# Designing a nanobody against L-fucose mutarotase

The target is L-fucose mutarotase from Gnathostomata: MVVLKGIPALLSPELLYALARMGHGDTIVLADMNFPTSSICKCGPEEIRADGLGIPQLLEAVLKLLPLDTYVESPSPLEKIERFEFYQQAKKAFAIVATGETALYGNLILKKGVLAPEALF

The starting nanobody, numbered sequentially along its chain: EVQLVESGGGLVRAGGSLRLSCAASLRILRYVDHVVGWFRQDPGKEREFVAAINWKDGSTSYPDSVKGRFTISKDNARNAVYLQMNNLKPEDTAVYYCAVRLLIFRGEDEYDYWGQGTQVTVSS

Here is the predicted structure of the unmutated complex.
Amino acid sequence: MVVLKGIPALLSPELLYALARMGHGDTIVLADMNFPTSSICKCGPEEIRADGLGIPQLLEAVLKLLPLDTYVESPSPLEKIERFEFYQQAKKAFAIVATGETALYGNLILKKGVLAPEALF
Amino acid sequence: EVQLVESGGGLVRAGGSLRLSCAASLRILRYVDHVVGWFRQDPGKEREFVAAINWKDGSTSYPDSVKGRFTISKDNARNAVYLQMNNLKPEDTAVYYCAVRLLIFRGEDEYDYWGQGTQVTVSS
């Protein structure tokens, strides 16, 4: 738990560090409990634990800090082939956040955008 | 703290009109496809679906009980949704709730966020 002004307390130091290190165009995945996070993270992405957190709450907190300049699409397919392509995209992420989400949610990929100059202050 | 805020409820005579508003302060809604819905509930009864609008394509859905009388609409600039209720009947008396369903999840058609509700009372 992080206790800082303007920072949602549920954002861990590890997650904050990852968000700050991401460059424009880097991605981060928010994954439910059934997602093969540890296996995929062996291919490159940093594994970040957020056990016990739900995805909707975590996402709202992340969006307070992480700029996005593109509309977020859910790559969670209804078919097995689309699921394979999502795993391929997840392997390219900067980090994957393993959450405690138990419901069948589509896993999310967030792509870091650019802060507008007026928002930097 | 409050993510969805309903307003516009009140007391109206049968045959009258009210316009409910739902203001959302959720950042996620700028980036994710979603559906905004209105529900209503009398004490001790099951919650009833009233209207829904898909934010991306603007498509709407209504049950037969309100079709033709109620209209859901959205305002992209204000990130707000409205429920125009015309020709109100005493049977429309209920607490009305705004709710949001995120379309990025594979789960059931469950709504992810709920407002606190606003009372609508239609007198004879």
């Amino acid at each position: 738990m992080v206790v800082l002004k303007g920072i949602p307390a549920l954002l861990s130091p590890e997650l904050l560090y990852a968000l700050a290190r991401m460059g424009h165009g880097d991605t981060i995945v928010l994954a439910d409990m059934n997602f093969p996070t540890s296996s995929i993270c062996k291919c490159g992405p940093e594994e970040i634990r957020a056990d016990g957190l739900g995805i909707p709450q975590l996402l709202e907190a992340v969006l307070k800090l992480l700029p996005l300049d593109t509309y977020v699409e859910s790559p969670s397919p209804l078919e097995k082939i689309e699921r394979f392509e999502f795993y391929q995209q997840a392997k390219k992420a900067f980090a994957i956040v393993a959450t405690g989400e138990t419901a069948l949610y589509g896993n999310l990929i967030l792509k870091k955008g650019v802060l507008a100059p007026e928002a930097l202050f | 703290e409050v993510q969805l805020v309903e307003s516009g409820g009140g007391l109206v005579r049968a045959g009258g009109s009210l316009r409910l508003s739902c203001a959302a302060s959720l950042r996620i809604l700028r980036y994710v496809d979603h559906v905004v819905g209105w529900f209503r509930q009398d004490p001790g009864k099951e919650r009833e679906f009233v209207a829904a609008i898909n934010w991306k394509d603007g498509s709407t859905s209504y049950p037969d009980s309100v079709k033709g009388r109620f209209t859901i609409s959205k305002d992209n600039a204000r990130n707000a949704v409205y429920l125009q209720m015309n020709n109100l009947k005493p049977e429309d008396t209920a607490v009305y709730y705004c709710a949001v369903r995120l379309l990025i999840f594979r789960g059931e058609d469950e709504y992810d966020y709920w407002g606190q509700g606003t009372q609508v009372t239609v007198s004879s």

All structures and binding effects here are computed predictions, not measurements.

## 1. Val32Leu

What would you expect if Val32Leu were applied to the binder? Expect much stronger binding. The starting nanobody cannot be placed reliably on the target, whereas this design settles with Leu32, in CDR1, against target Leu59 and Leu108. Leucine reaches one carbon farther than valine, which may let it meet this hydrophobic patch. The design becomes the parent for further substitutions.

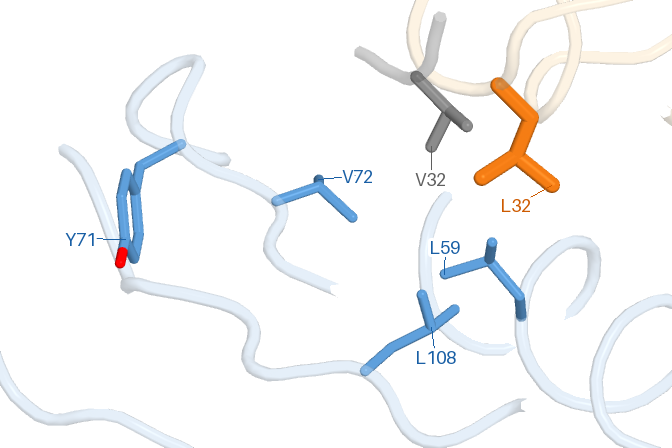
Val32Leu near target Leu59, Tyr71, Val72 and Leu108, with the old side chain gray, the new one orange and the target's residues blue. Dashes in these pictures mark polar contacts in a single prediction; the text goes by what most predictions agree on, which may be fewer bonds.

## 2. Ile28His

If you tried Ile28His, what outcome would you anticipate? A steep decline in predicted binding. In the parent, CDR1 residue Ile28 rests against target Leu59 and Glu60, and its backbone hydrogen-bonds to Glu60. With histidine, no dependable binding arrangement emerges. A flat, polar ring probably fits poorly where a branched hydrocarbon sat. The parent stays.

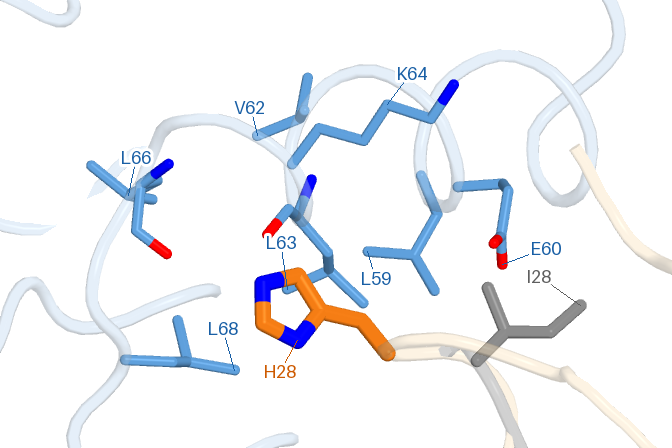
Ile28His laid onto the parent's pose, near target Leu59, Glu60, Leu63 and Lys64.

## 3. Leu26Asn/Arg27Asn/Ile104Asn

Is Leu26Asn/Arg27Asn/Ile104Asn favourable or unfavourable for binding? Strongly unfavourable, the model predicts. In the parent's CDR1, Leu26 touches target Glu60, while Arg27 forms a salt bridge with it and lies along Leu63 and Lys64. In CDR3, Ile104 meets target Leu108. Short, polar asparagines plausibly cover these surfaces badly, though no single one can be blamed. The pose becomes uncertain, and the design is dropped.

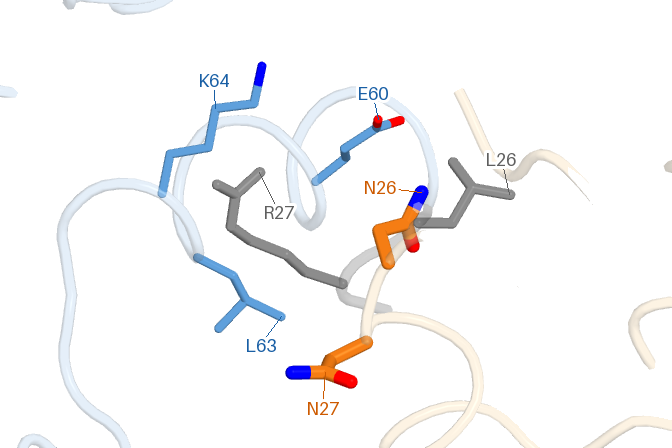
Arg27Asn and Leu26Asn beside target Glu60, Leu63 and Lys64.

## 4. Arg27Lys/Tyr31Met/Phe105Trp

In the model, does Arg27Lys/Tyr31Met/Phe105Trp tighten or loosen the complex? It loosens the predicted complex greatly, leaving no trustworthy pose. Lysine keeps the charge at 27, but methionine removes the CDR1 ring that lay against target Leu63, Leu68 and Val72. Tryptophan enlarges a CDR3 ring already nestled among target Ile55, Pro56, Glu101, Ala103 and Gly106. Either ring change could spoil the fit, and lysine is not cleared. The parent is kept.

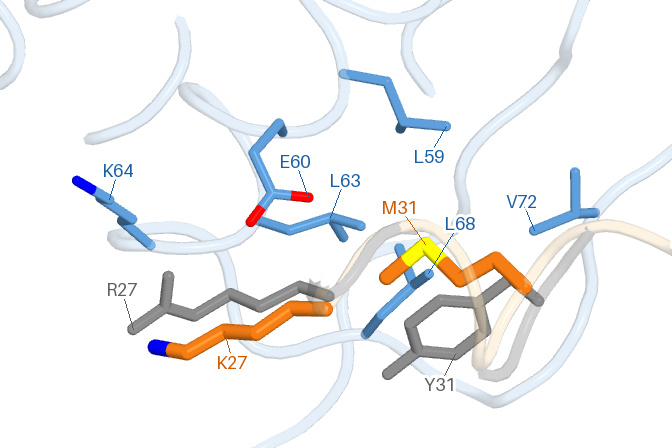
Tyr31Met and Arg27Lys laid onto the parent's pose, near target Glu60, Leu63, Lys64, Leu68 and Val72.

## 5. Tyr31Val/Leu102Ile/Tyr113Lys

I need a binder at least as good as the parent; does Tyr31Val/Leu102Ile/Tyr113Lys clear that bar? No, it is predicted to fall far short. In the parent's CDR3, Leu102 leans on target Pro56 and Tyr113 only grazes it. Valine is hydrophobic but probably too short to cover Tyr31's patch, although the other substitutions may contribute. The design finds no convincing placement and is discarded.

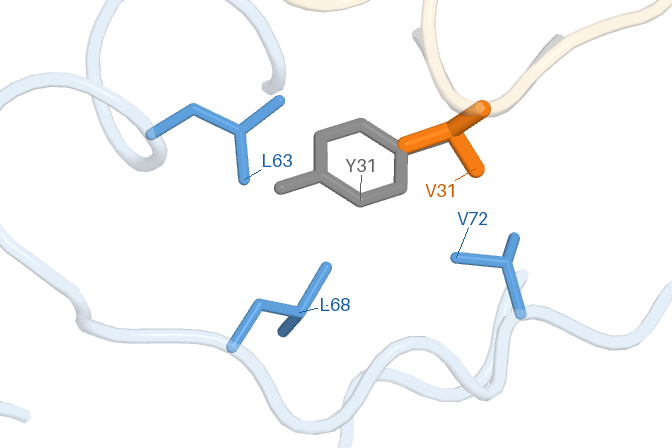
Tyr31Val laid onto the parent's pose, beside target Leu63, Leu68 and Val72.

## 6. Tyr31Thr

What would you expect from Tyr31Thr alone? Expect much weaker binding. This substitution by itself leaves the model unsure where the binder sits. Threonine retains a hydroxyl but lacks the broad ring that covered target Leu63, Leu68 and Val72, suggesting that the ring is what this patch needs. The parent stands.

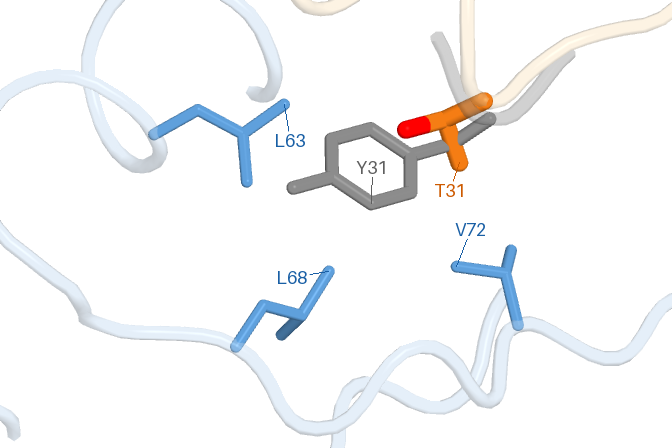
Tyr31Thr laid onto the parent's pose, facing target Leu63, Leu68 and Val72.

## 7. His34Tyr

What outcome would you anticipate from His34Tyr? A large predicted decline, with no reliable pose. His34, in CDR1, has no lasting contact with the target, so the contacts do not explain this result. The substitution is not kept here.

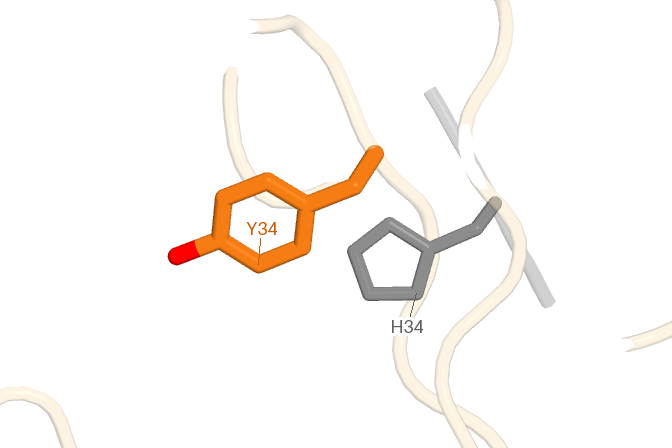
His34Tyr, with no target residue close enough to be drawn.

## 8. Arg27Leu/Phe105Tyr/Tyr113Phe

Is Arg27Leu/Phe105Tyr/Tyr113Phe favourable or unfavourable? Highly favourable for predicted binding. Leu27 gives up the salt bridge to target Glu60 but keeps the backbone hydrogen bond and the contacts with Leu63 and Lys64. It also removes a positive charge next to Lys64. Binder Tyr105 retains phenylalanine's contacts and adds a hydrogen bond to the backbone of target Gly106. Phe113 settles against target Pro56 and Gln57.

Nearby, binder Asp112 now touches Pro56 and makes a backbone hydrogen bond to Gln57, while Ile28 stops pressing against Glu60 and Leu32 leaves Leu59. The credit cannot be divided among the substitutions, and all three pass into the new parent.

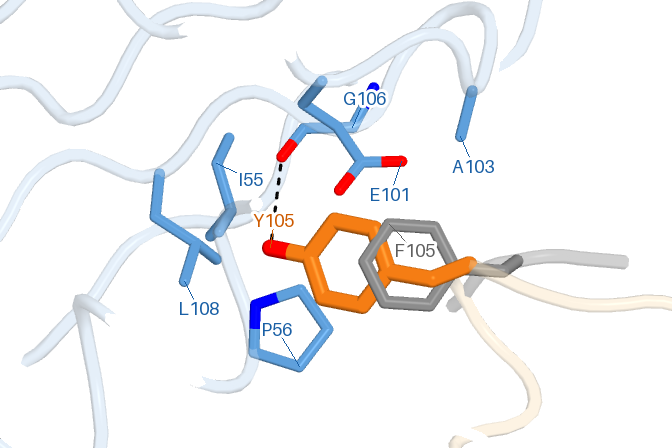
Phe105Tyr among target Ile55, Pro56, Glu101, Ala103, Gly106 and Leu108.

## 9. Tyr105Phe/Arg106Thr/Phe113Gly

Does Tyr105Phe/Arg106Thr/Phe113Gly tighten or loosen the complex? It loosens the modelled complex considerably. Phe105 loses the hydrogen bond to target Gly106 and the contact with Ile55. Thr106 cannot replace arginine's salt bridge to target Glu101, and Gly113 leaves Pro56 and Gln57. Binder Asp112 also lets go, and Glu1 loses a salt bridge to target Lys64. New contacts from Leu27 and Ile28 to target Glu60 apparently cannot offset the weakened CDR3, so the parent stays.

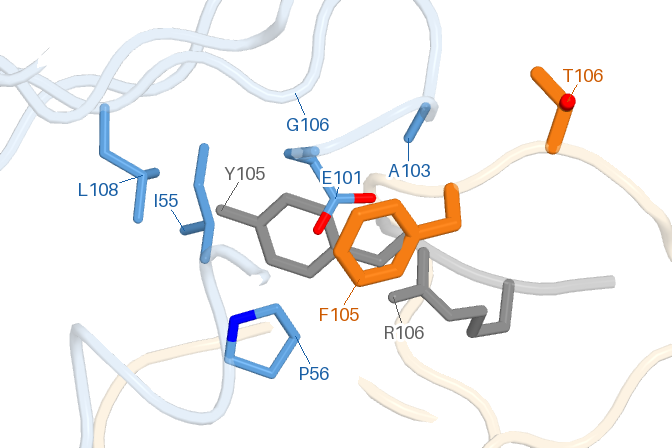
Tyr105Phe and Arg106Thr near target Ile55, Pro56, Glu101, Ala103 and Gly106.

## 10. Leu26Tyr/Tyr31Phe/Leu102Phe

If I need to at least equal the parent, will Leu26Tyr/Tyr31Phe/Leu102Phe do? Yes, its predicted binding is about the same. Tyr26 still touches target Glu60, and Phe102 still meets Pro56. Phe31 keeps tyrosine's current contacts with target Leu63, Leu68 and Tyr71, including a backbone hydrogen bond to Tyr71, so the hydroxyl appears dispensable. Binder Gln3 gains hydrogen bonds to target Glu60 and Lys64. Without a clear gain, the parent is retained.

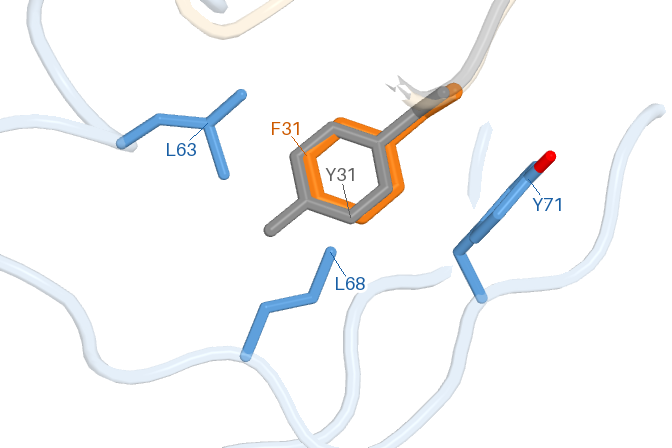
Tyr31Phe beside target Leu63, Leu68 and Tyr71.

## 11. Leu26Phe/Leu27Tyr/Tyr31Asp

What would you expect if Leu26Phe/Leu27Tyr/Tyr31Asp were applied? Expect far weaker binding, with no settled pose. Aspartate brings a charge to the hydrophobic patch at target Leu63 and Leu68, making it the likeliest culprit. Tyr27 might also crowd target Leu63 and Lys64, whereas a ring at 26 was tolerated in design 10. None of these substitutions is kept.

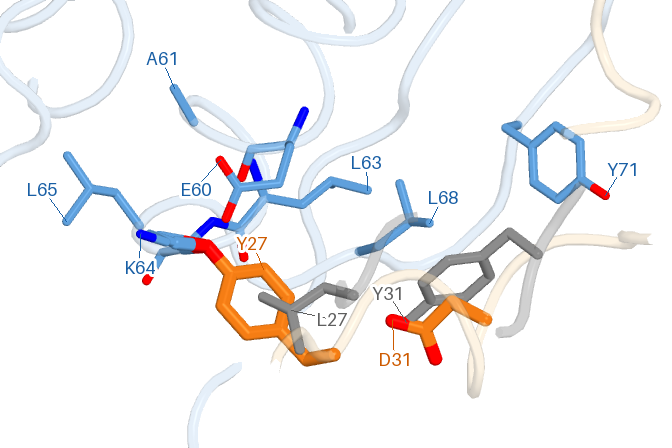
Leu27Tyr and Tyr31Asp near target Glu60, Leu63, Lys64, Leu68 and Tyr71.

## 12. Leu26Arg/Leu27Gln/Ile28His

If you tried Leu26Arg/Leu27Gln/Ile28His, what would you anticipate? A sharp predicted decline. In the parent, these hydrophobic CDR1 residues cover the target helix from Pro56 to Lys64, and with polar replacements the binder cannot be positioned with confidence. Ile28His was damaging alone in design 2 and may suffice here, so little is learned about the other two. The parent remains.

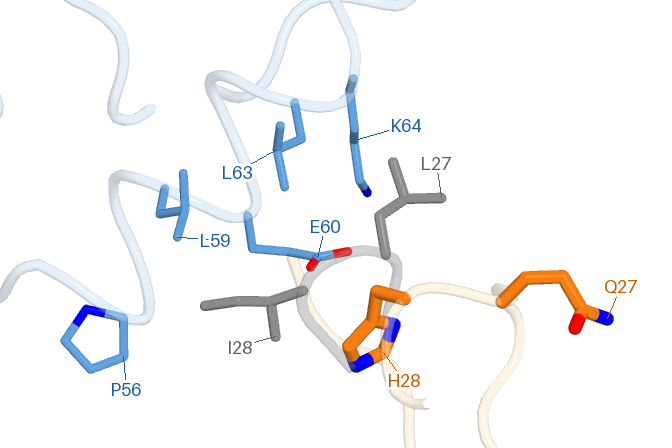
Ile28His and Leu27Gln laid onto the parent's pose, near target Pro56, Leu59, Glu60, Leu63 and Lys64.

## 13. Leu32Ala

Is Leu32Ala favourable or unfavourable? Very unfavourable, according to the model. Leu32 now rests against target Tyr71, while alanine makes no persistent contact. Binder Ile28 shifts from target Pro56 to Leu63, and Ile104 picks up Leu108. Binder Tyr105 loses its contact with target Glu101 and its hydrogen bond to Gly106. As with valine at the start, a shorter side chain seems unable to seat the loops well. Leucine stays.

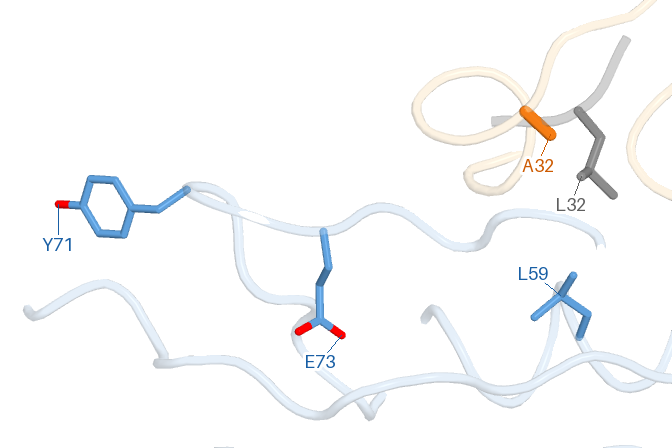
Leu32Ala near target Leu59, Tyr71 and Glu73.

## 14. Tyr105Ile

In the model, does Tyr105Ile tighten or loosen the complex? It plainly loosens the predicted complex. Binder Tyr105 fills the site formed by target Ile55, Pro56, Glu101, Ala103 and Gly106, but isoleucine merely brushes Ser76 and Ala103. The hydrogen bond to Gly106 disappears, and binder Ile28 loses target Pro56. Hydrophobicity alone seems insufficient without the ring's shape and reach, and tyrosine is kept.

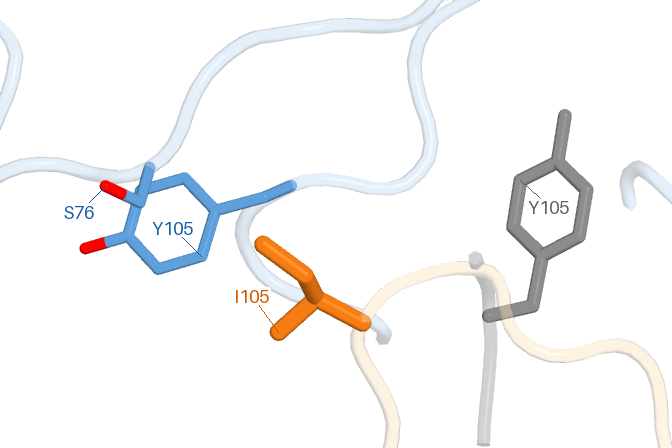
Tyr105Ile near target Ser76 and Tyr105, with the parent binder laid onto the new pose.

## 15. His34Tyr/Trp55Thr/Ile104Arg

I need at least the parent's performance; does His34Tyr/Trp55Thr/Ile104Arg deliver it? Yes, and it is predicted to surpass it clearly. Ile104 simply touched target Glu73. Arg104 keeps that contact, adds a salt bridge, and hydrogen-bonds to the backbones of target Ser74 and Tyr105. Binder positions 34 and 55, the latter in CDR2, stay out of steady contact before and after.

Arginine is the most plausible source of the gain, though it is not tested alone. The contacts do not reveal why Tyr34, harmful in design 7, is tolerated here. All three substitutions are carried forward.

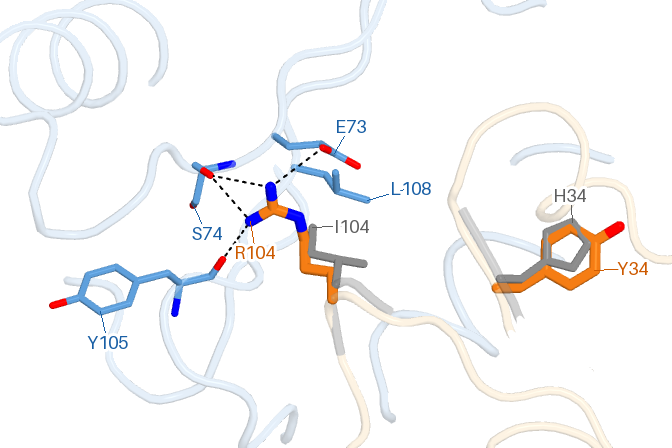
Ile104Arg and His34Tyr, with target Glu73, Ser74, Tyr105 and Leu108.

## What the predictions favor

Design 15 is the best overall, with a confidently modelled interface and far better predicted binding than the start. It carries Arg27Leu/Val32Leu/His34Tyr/Trp55Thr/Ile104Arg/Phe105Tyr/Tyr113Phe.

Its sequence is: EVQLVESGGGLVRAGGSLRLSCAASLLILRYLDYVVGWFRQDPGKEREFVAAINTKDGSTSYPDSVKGRFTISKDNARNAVYLQMNNLKPEDTAVYYCAVRLLRYRGEDEYDFWGQGTQVTVSS

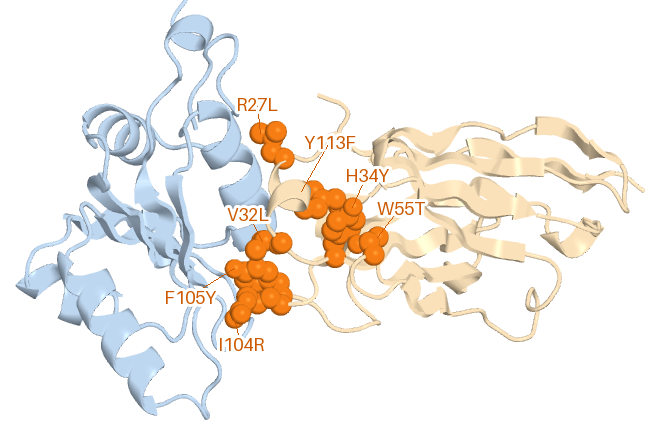
The whole final complex, with the target pale blue, the binder pale orange and the side chains that differ from the start as orange spheres.

In CDR1, the predictions favor a hydrophobic face. Binder Leu26, Leu27 and Ile28 follow the target helix from Pro56 to Lys64, with backbone hydrogen bonds from 27 and 28 to Glu60. Position 31 suits tyrosine or phenylalanine against target Leu63, Leu68 and Tyr71. Position 32 suits leucine, whose partner shifts between designs and ends as target Glu73.

In CDR3, they favor tyrosine at 105, reaching the backbone of target Gly106, flanked by arginines at 104 and 106 that pair with target Glu73 and Glu101. Binder Leu102, Asp112 and Phe113 gather around target Pro56, the last two also meeting Gln57. Positions 26 and 102 appear to accept aromatic rings.

The predictions argue against histidine at 28, non-aromatic residues at 31, shorter side chains at 32, isoleucine at 105, and stripping away the CDR3 contacts at 105, 106 and 113 together.